Designing a minibinder for a cyanobacterial membrane-binding protein

The target is a membrane-binding protein from Cyanobacteriota, or possibly one domain of it. Its binding site spans a series of strands and their adjoining loops.

Target sequence: MQRMIGQPQFGLAHGLAIALISATVTALTGFSLPAQANPNSLCRGNFSGGTLTGEGTCTLPSGTQYQGQLVEGIFHGQGTLRFRNGFQCQGTFRNGRLQGDGVCSFGRQYRYEGQFQNGQRLGQGAIVLSTGTRCEGTIQDQQLNGTGACVYQNGDRYQGAFRNGRPDGRGALNFANGTQCSGAFREGQLNGFGTCIFPSGNRYEGNFRNGVKQGWGVFTYTNGTKLEGNWQAGELKK

The 78-residue binder meets this site mainly through its second helix.

Starting sequence: MKSDGLTKEEVKKEMKETKKEIKEVKKEIKEAKKELKEGKSDDYQKLMLLENELLFLHIVYNVLYIILQQFLIDAMKK

Folding the sequences together gives this model.
Amino acid sequence: MQRMIGQPQFGLAHGLAIALISATVTALTGFSLPAQANPNSLCRGNFSGGTLTGEGTCTLPSGTQYQGQLVEGIFHGQGTLRFRNGFQCQGTFRNGRLQGDGVCSFGRQYRYEGQFQNGQRLGQGAIVLSTGTRCEGTIQDQQLNGTGACVYQNGDRYQGAFRNGRPDGRGALNFANGTQCSGAFREGQLNGFGTCIFPSGNRYEGNFRNGVKQGWGVFTYTNGTKLEGNWQAGELKK
Amino acid sequence: MKSDGLTKEEVKKEMKETKKEIKEVKKEIKEAKKELKEGKSDDYQKLMLLENELLFLHIVYNVLYIILQQFLIDAMKK
């Protein structure tokens, strides 16, 4: 097992991925901590009558912690999950899991606001990174699935269908330079028929493969002149 | 080209590592559920904490996906 960067503080906007990676869970020992007036191995708190009911803190040896309300040993009510390095999620818990509206955050570097169902991000949600990247839409299986939109750090924007967290299906990609493309996306890139309109007013209508003009297509200049034929690697074949 | 301080290949590497951690935590969850069912343990809080660690790992994976997508979009400009 390879250790990640263990620095708890990141001063640069691009440190978010490093910080999140460094907080991944290592192997657990099963170590238990004594609880106040309660023999439960992982929890401490103000509990009634030897039950785990009340407000408390439960901590794994890895440092992952729940702080909040418990009912008979089950996380229930308002609570906060804290992970090592300061990443946290908060909201309402039911049957040990986040349910309904909630927020996950890591300082100013990452924020998720959205819905949870059975401990998973599910429903409408928004993700904001300190780099300026913002994604929002329907979340299923912890990722964008269905209709959504992302604005990336350089100002490029995608809106349309997502599958497994990536543009997939019908969508539009508006580049910061003013180029506007729409068409079929697969695994994050134009793939199949698409149309791009460039800042000049010129346009391409035709096939793409992995984001590159490929196959039959027509490039039309603003004066009406057309270059029609087979494209390879983004260039018309001679 | 880098996005958020990582190269494209570093992002792919970290996605693979995060998948491995997800698999390991899922195995621990399965073992904890088995122990509870068989009466060898009554430590429900351990299971709940493990399940919530899985949420964290999925969030890490999702962020890596978003970063990777920026590289793919940038490649389409060429």

All structures and outcomes here come from computation, not measurement. Each candidate is compared with the parent sequence, the best design so far. Mutated residues belong to the binder, and their contact partners to the target.

1. Problem: In helix 2, Ile59 grazes target Cys89 and Cys104, while Val60 has no stable partner. What does Ile59Val/Val60Lys do? Solution: The pair is predicted to boost binding and is carried forward. Val59 lies against Cys104, Phe106, Tyr112, Phe116 and Gln142, and Lys60 against Phe87 and Phe106. The smaller valine may fit more easily, or lysine's long chain may cover the rings; neither mutation can be credited alone.

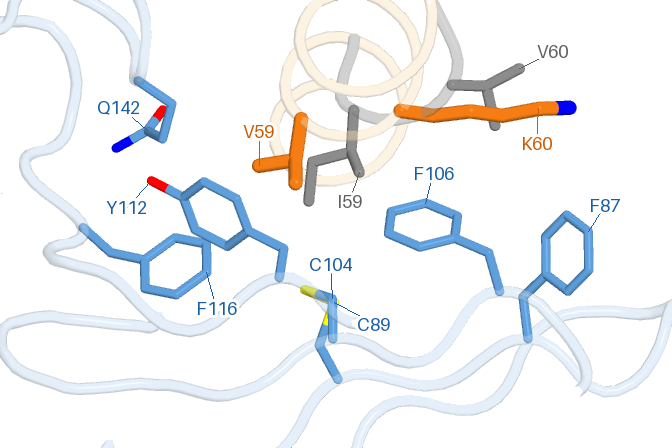
Ile59Val/Val60Lys near target Phe87, Cys104 and Phe106, with old side chains gray, new ones orange and target residues blue. These views use one predicted model apiece and draw its polar contacts as dashes; the discussion ignores those that don't recur across predictions.

2. Problem: Phe56 sits among target Phe83, Phe87, Cys89 and Phe106, and Gln70 rests on Tyr152. How does Phe56Glu/Gln70Asp fare? Solution: It scores far below the parent sequence and is dropped. The binder cannot be placed reliably, so its new contacts are unknown. Burying a carboxylate among aromatic rings is probably costly, though Asp70 may also contribute.

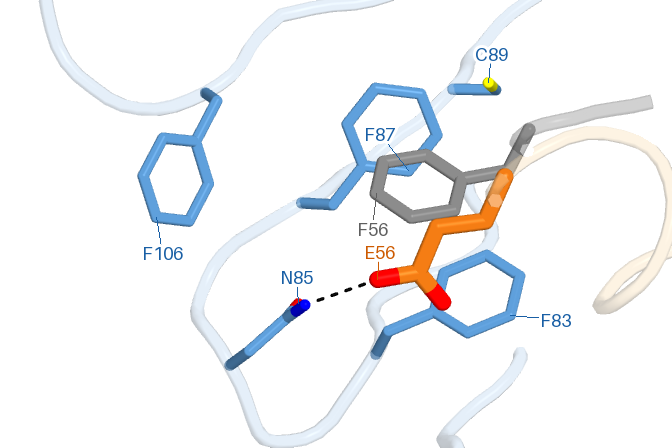
Phe56Glu with target Phe83, Phe87, Cys89 and Phe106.

3. Problem: Loop residue Leu6 touches target Tyr110, while Lys77 forms a salt bridge with Asp156 and leans on Phe175. What follows from Leu6Arg/Lys77Glu? Solution: The modelled interaction gets weaker, and the parent sequence stays. The binder adopts a different pose, with Arg6 lacking a steady partner and Glu77 meeting Phe198, Ser200 and Asn202. Losing a nonpolar contact, reversing the charge beside Asp156, or both could be responsible.

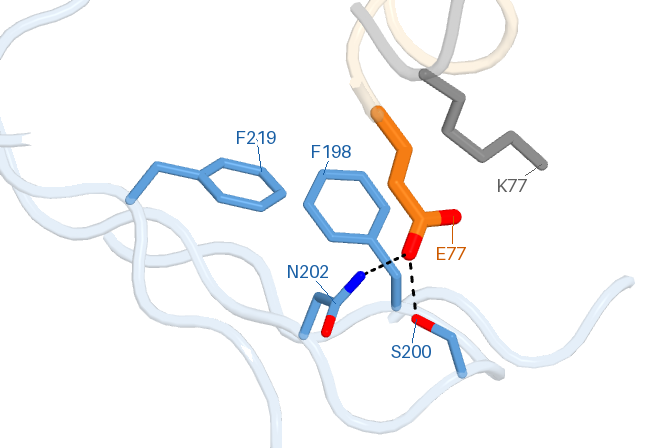
Lys77Glu near target Phe198, Ser200 and Asn202, with the old binder laid onto the new pose.

4. Problem: Asn52, in helix 2, touches target Leu81 and hydrogen-bonds to the backbone of Gly96 and Leu98. What is the effect of Asn52Phe? Solution: This mutation is predicted to be beneficial and is kept. Phe52 nestles among Leu81, Phe83, Cys89 and Leu98. The pose shifts, bringing binder Leu55 against Phe87 and Arg121 and taking binder Leu6 off Tyr110. Filling this hydrophobic pocket apparently outweighs the lost hydrogen bonds.

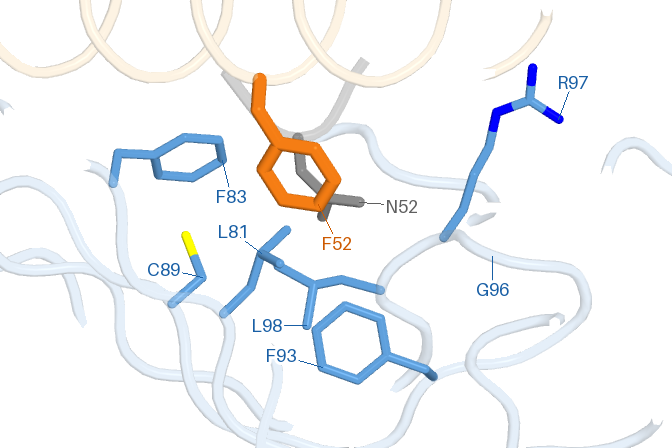
Asn52Phe with target Leu81, Phe83, Cys89 and Leu98.

5. Problem: Phe52 now occupies that pocket, and Val63 contacts target Tyr110 and Leu129. How does Phe52Trp/Val63Ala compare? Solution: It scores about level with the parent sequence and is not adopted. Trp52 keeps the pocket contacts and adds Phe93, while Ala63 retains only Tyr110. A gain from the larger ring may offset a loss from the smaller side chain, or both may matter little.

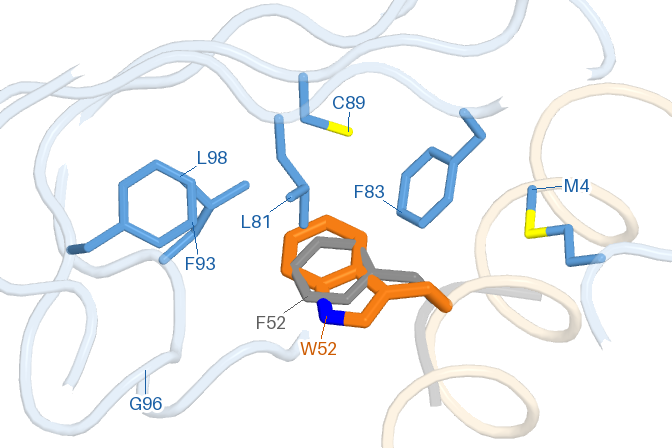
Phe52Trp with target Leu81, Phe83, Phe93 and Leu98.

6. Problem: Phe52 has the same pocket partners, and Ile73 meets target Tyr152, Asp156, Leu173 and Phe175. What does Phe52Leu/Ile73Leu do? Solution: The pair is predicted to diminish binding and is discarded. Leu52 no longer reaches Cys89 or Leu98, Leu73 loses Asp156, and binder Leu55 leaves Phe87. Leucine probably underfills the pocket, although the altered branching at position 73 could share the cost.

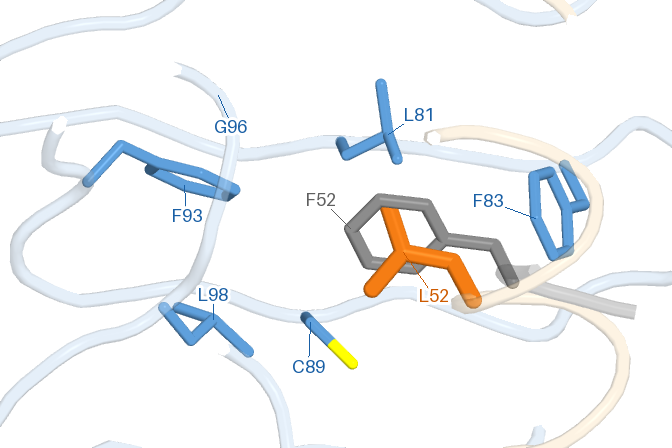
Phe52Leu with target Leu81, Phe83, Cys89 and Leu98.

7. Problem: Along helix 2, Ile66 covers target Ile127, Leu129 and Cys135, and Gln70 lies on Tyr152. Where does Ile66Asn/Gln70Asp rank? Solution: It is far inferior by the score and is rejected. The pose shifts, and both new residues only brush the target. Short polar side chains seem poorly suited to this largely nonpolar stretch. Gln70Asp also appears in candidate 2, which makes it suspect without isolating its effect.

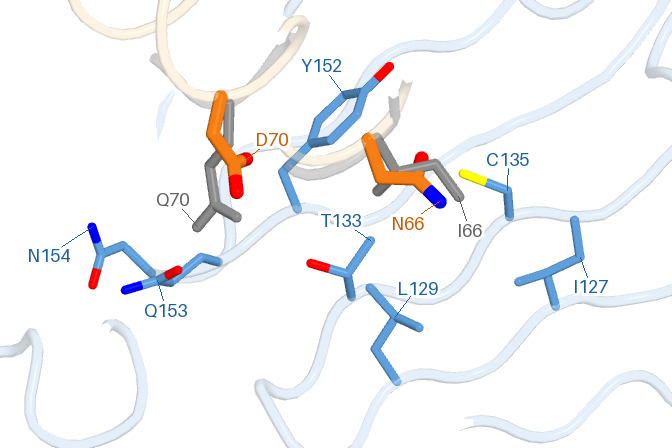
Ile66Asn/Gln70Asp with target Ile127, Leu129, Cys135 and Tyr152.

8. Problem: His58 hydrogen-bonds to target Gln142, while Gln69 touches Tyr152, Pro167 and Gly188, bonding to the glycine's backbone. What comes of His58Thr/Gln69Tyr? Solution: The pair is predicted to be neutral, so the parent sequence stands. In a shifted pose, Thr58 hydrogen-bonds to Arg121, and Tyr69 to Arg166 while staying against Pro167 and Gly188. The new polar contacts may simply replace the old.

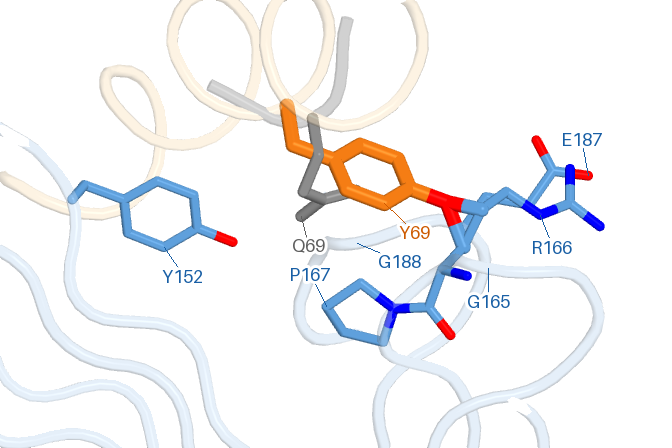
Gln69Tyr with target Tyr152, Arg166, Pro167 and Gly188.

9. Problem: Met1, at the binder's tip, has no lasting contact, and Lys60 now only skims target Tyr110. How does Met1Ser/Lys60Leu fare? Solution: The modelled interaction is about as strong as before, and neither mutation is kept. Ser1 stays free, and Leu60 settles on Tyr110, but the pose shifts and binder Leu55 loses Phe87. Position 60 does not appear to require a positive charge.

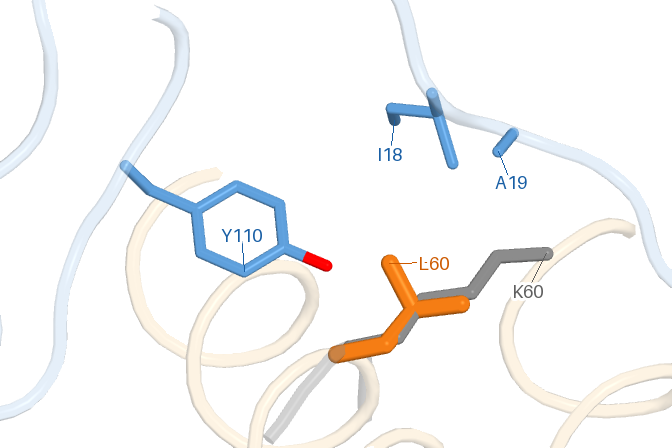
Lys60Leu with target Ile18, Ala19 and Tyr110.

10. Problem: Gln45, early in helix 2, rests on target Leu60, and His58 touches and hydrogen-bonds to Gln142. What does Gln45Asn/His58Val do? Solution: The score hardly moves, leaving the parent sequence in place. Asn45 hydrogen-bonds to Asn38 and the Ala37 backbone, while Val58 still touches Gln142. Together with candidate 8, this suggests that the histidine's hydrogen bond is dispensable.

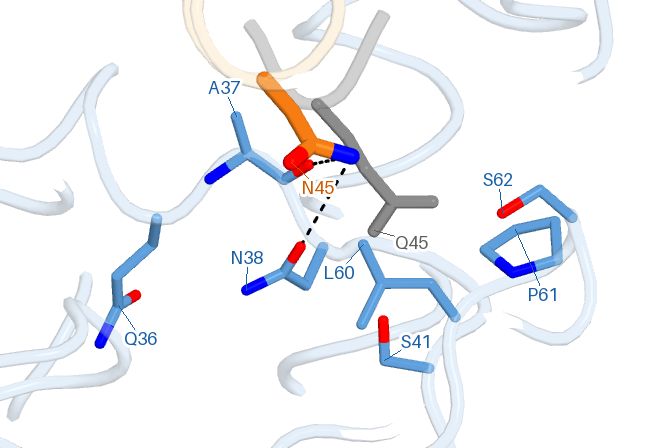
Gln45Asn with target Ala37, Asn38 and Leu60.

11. Problem: Loop residue Ser3 grazes target Thr131, and Val59 now contacts Tyr110, Tyr112 and Arg121. How does Ser3Tyr/Val59Ile compare? Solution: It scores above the parent sequence and replaces it. Tyr3 lies against Gln153, Ile59 adds Phe87, and binder Gln70 gains a hydrogen bond to Gln153. Either larger side chain may help by burying more surface. Candidate 1 includes the reverse mutation at position 59, so a preference for isoleucine is not established.

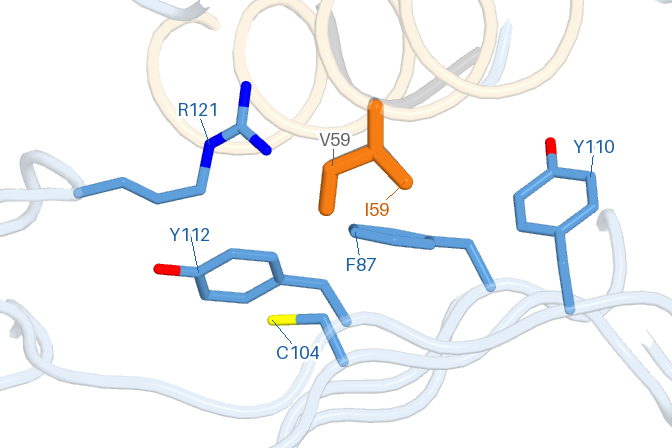
Val59Ile with target Phe87, Tyr110, Tyr112 and Arg121.

12. Problem: Asn62, midway along helix 2, touches target Ile127 and hydrogen-bonds to Arg121 and the Gln142 backbone. What is the effect of Asn62Glu? Solution: Predicted to be neutral, it is left behind. Glu62 forms a salt bridge with Arg121, touches Ile127 and Gln143, and bonds to the Leu144 backbone. The cost of stripping water from the charges may cancel their attraction.

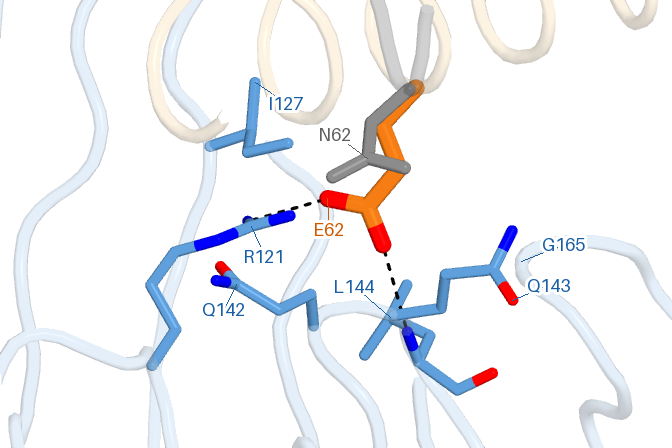
Asn62Glu with target Arg121, Ile127, Gln143 and Leu144.

13. Problem: Ile59 meets target Phe87, Tyr110, Tyr112 and Arg121, while Met76 meets Leu173, Gln189, Leu190 and Gly211. What follows from Ile59Leu/Met76Leu? Solution: This candidate roughly ties with the parent sequence, which is retained. Leu59 trades Phe87 for Ile127, and Leu76 trades Leu173 and Gln189 for Phe175, Cys181 and Phe208. Both sites seem to accept similarly sized hydrophobic side chains.

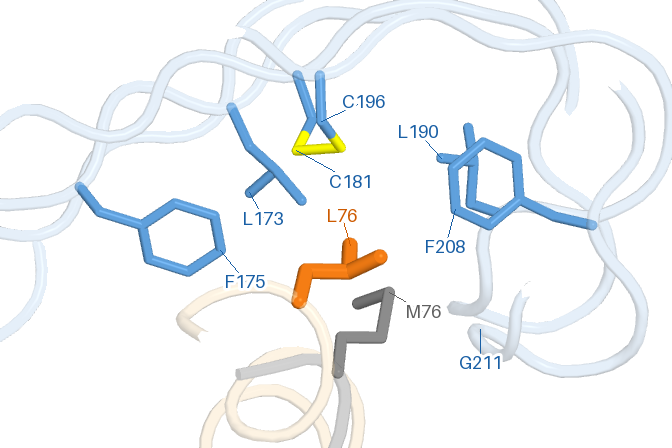
Met76Leu with target Phe175, Cys181, Leu190 and Phe208.

14. Problem: Phe52 contacts target Leu81, Phe83, Cys89, Phe93 and Leu98, and Asn62 engages Arg121, Ile127 and Gln142. Where does Phe52Tyr/Asn62Asp rank? Solution: It is comparable by the score and is not carried forward. Tyr52 loses Cys89 and Phe93 but hydrogen-bonds to the Gly96 and Leu98 backbone, while Asp62 forms a salt bridge with Arg121. Keeping a ring in the pocket probably preserves most of its contribution.

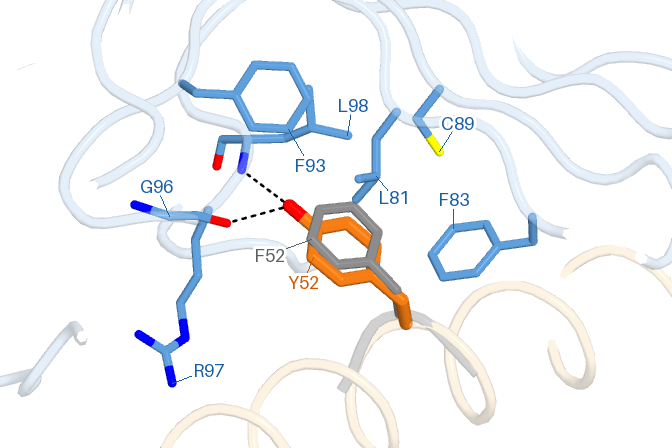
Phe52Tyr with target Leu81, Phe83, Gly96 and Leu98.

15. Problem: Loop residue Asp43 brushes target Asn38, and Lys77 pairs with Asp156 and touches Phe175. What does Asp43His/Lys77Glu do? Solution: Predicted binding is essentially unchanged, and the parent sequence stays. His43 has no steady partner, while Glu77 contacts Gly211 and Val212 and forms a salt bridge with Lys213. One charge pair may substitute for another, suggesting that candidate 3 suffers from Leu6Arg or from its different sequence background.

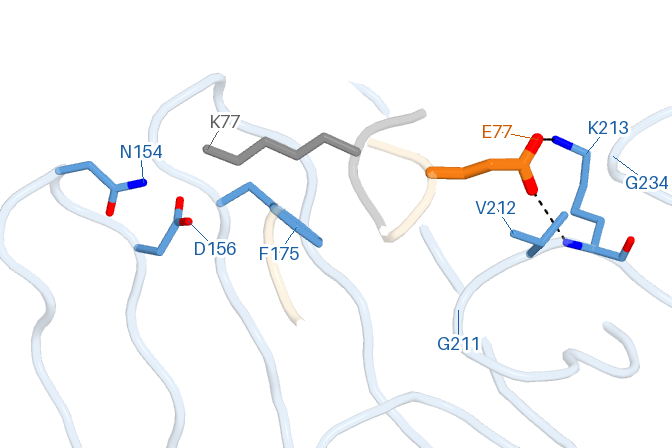
Lys77Glu with target Asp156, Gly211, Val212 and Lys213.

The best design overall is candidate 11, which differs from the start by Ser3Tyr/Asn52Phe/Val60Lys. It scores far above the starting sequence, and its interface is predicted with confidence.

Final sequence: MKYDGLTKEEVKKEMKETKKEIKEVKKEIKEAKKELKEGKSDDYQKLMLLEFELLFLHIKYNVLYIILQQFLIDAMKK

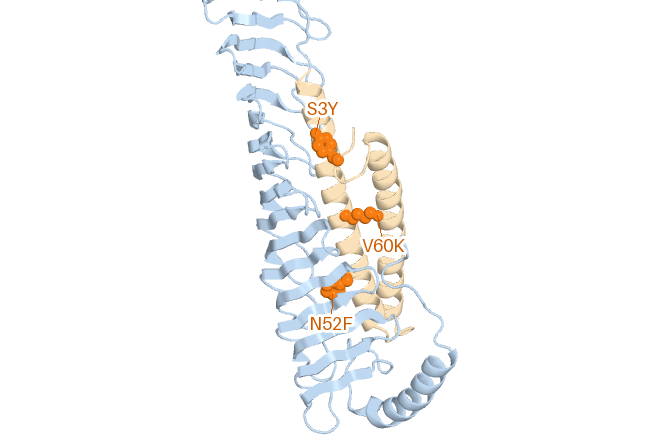
The final complex, with the target pale blue, the binder pale orange and side chains that differ from the start as orange spheres.

The predictions favor a long helix that lays hydrophobic side chains across the target's strands. The clearest preference is an aromatic ring at binder position 52, in the pocket around target Leu81, Phe83 and Leu98: phenylalanine helps on its own, and tryptophan and tyrosine appear tolerated. Paired mutations support keeping binder Phe56 among the target's phenylalanines, Ile66 on its aliphatic patch and Gln70 against Tyr152. Medium-sized hydrophobic residues at binder positions 59, 73 and 76 extend this face, and Tyr3 may help from the loop.

Binder positions 45, 58, 60, 62 and 69 look more permissive, and a salt bridge from position 62 brings no predicted gain. The predictions disfavor short polar or acidic side chains at positions 56, 66 and 70 most strongly, followed by leucine at 52 or 73 and possibly arginine at 6, although each of these is seen only alongside another mutation.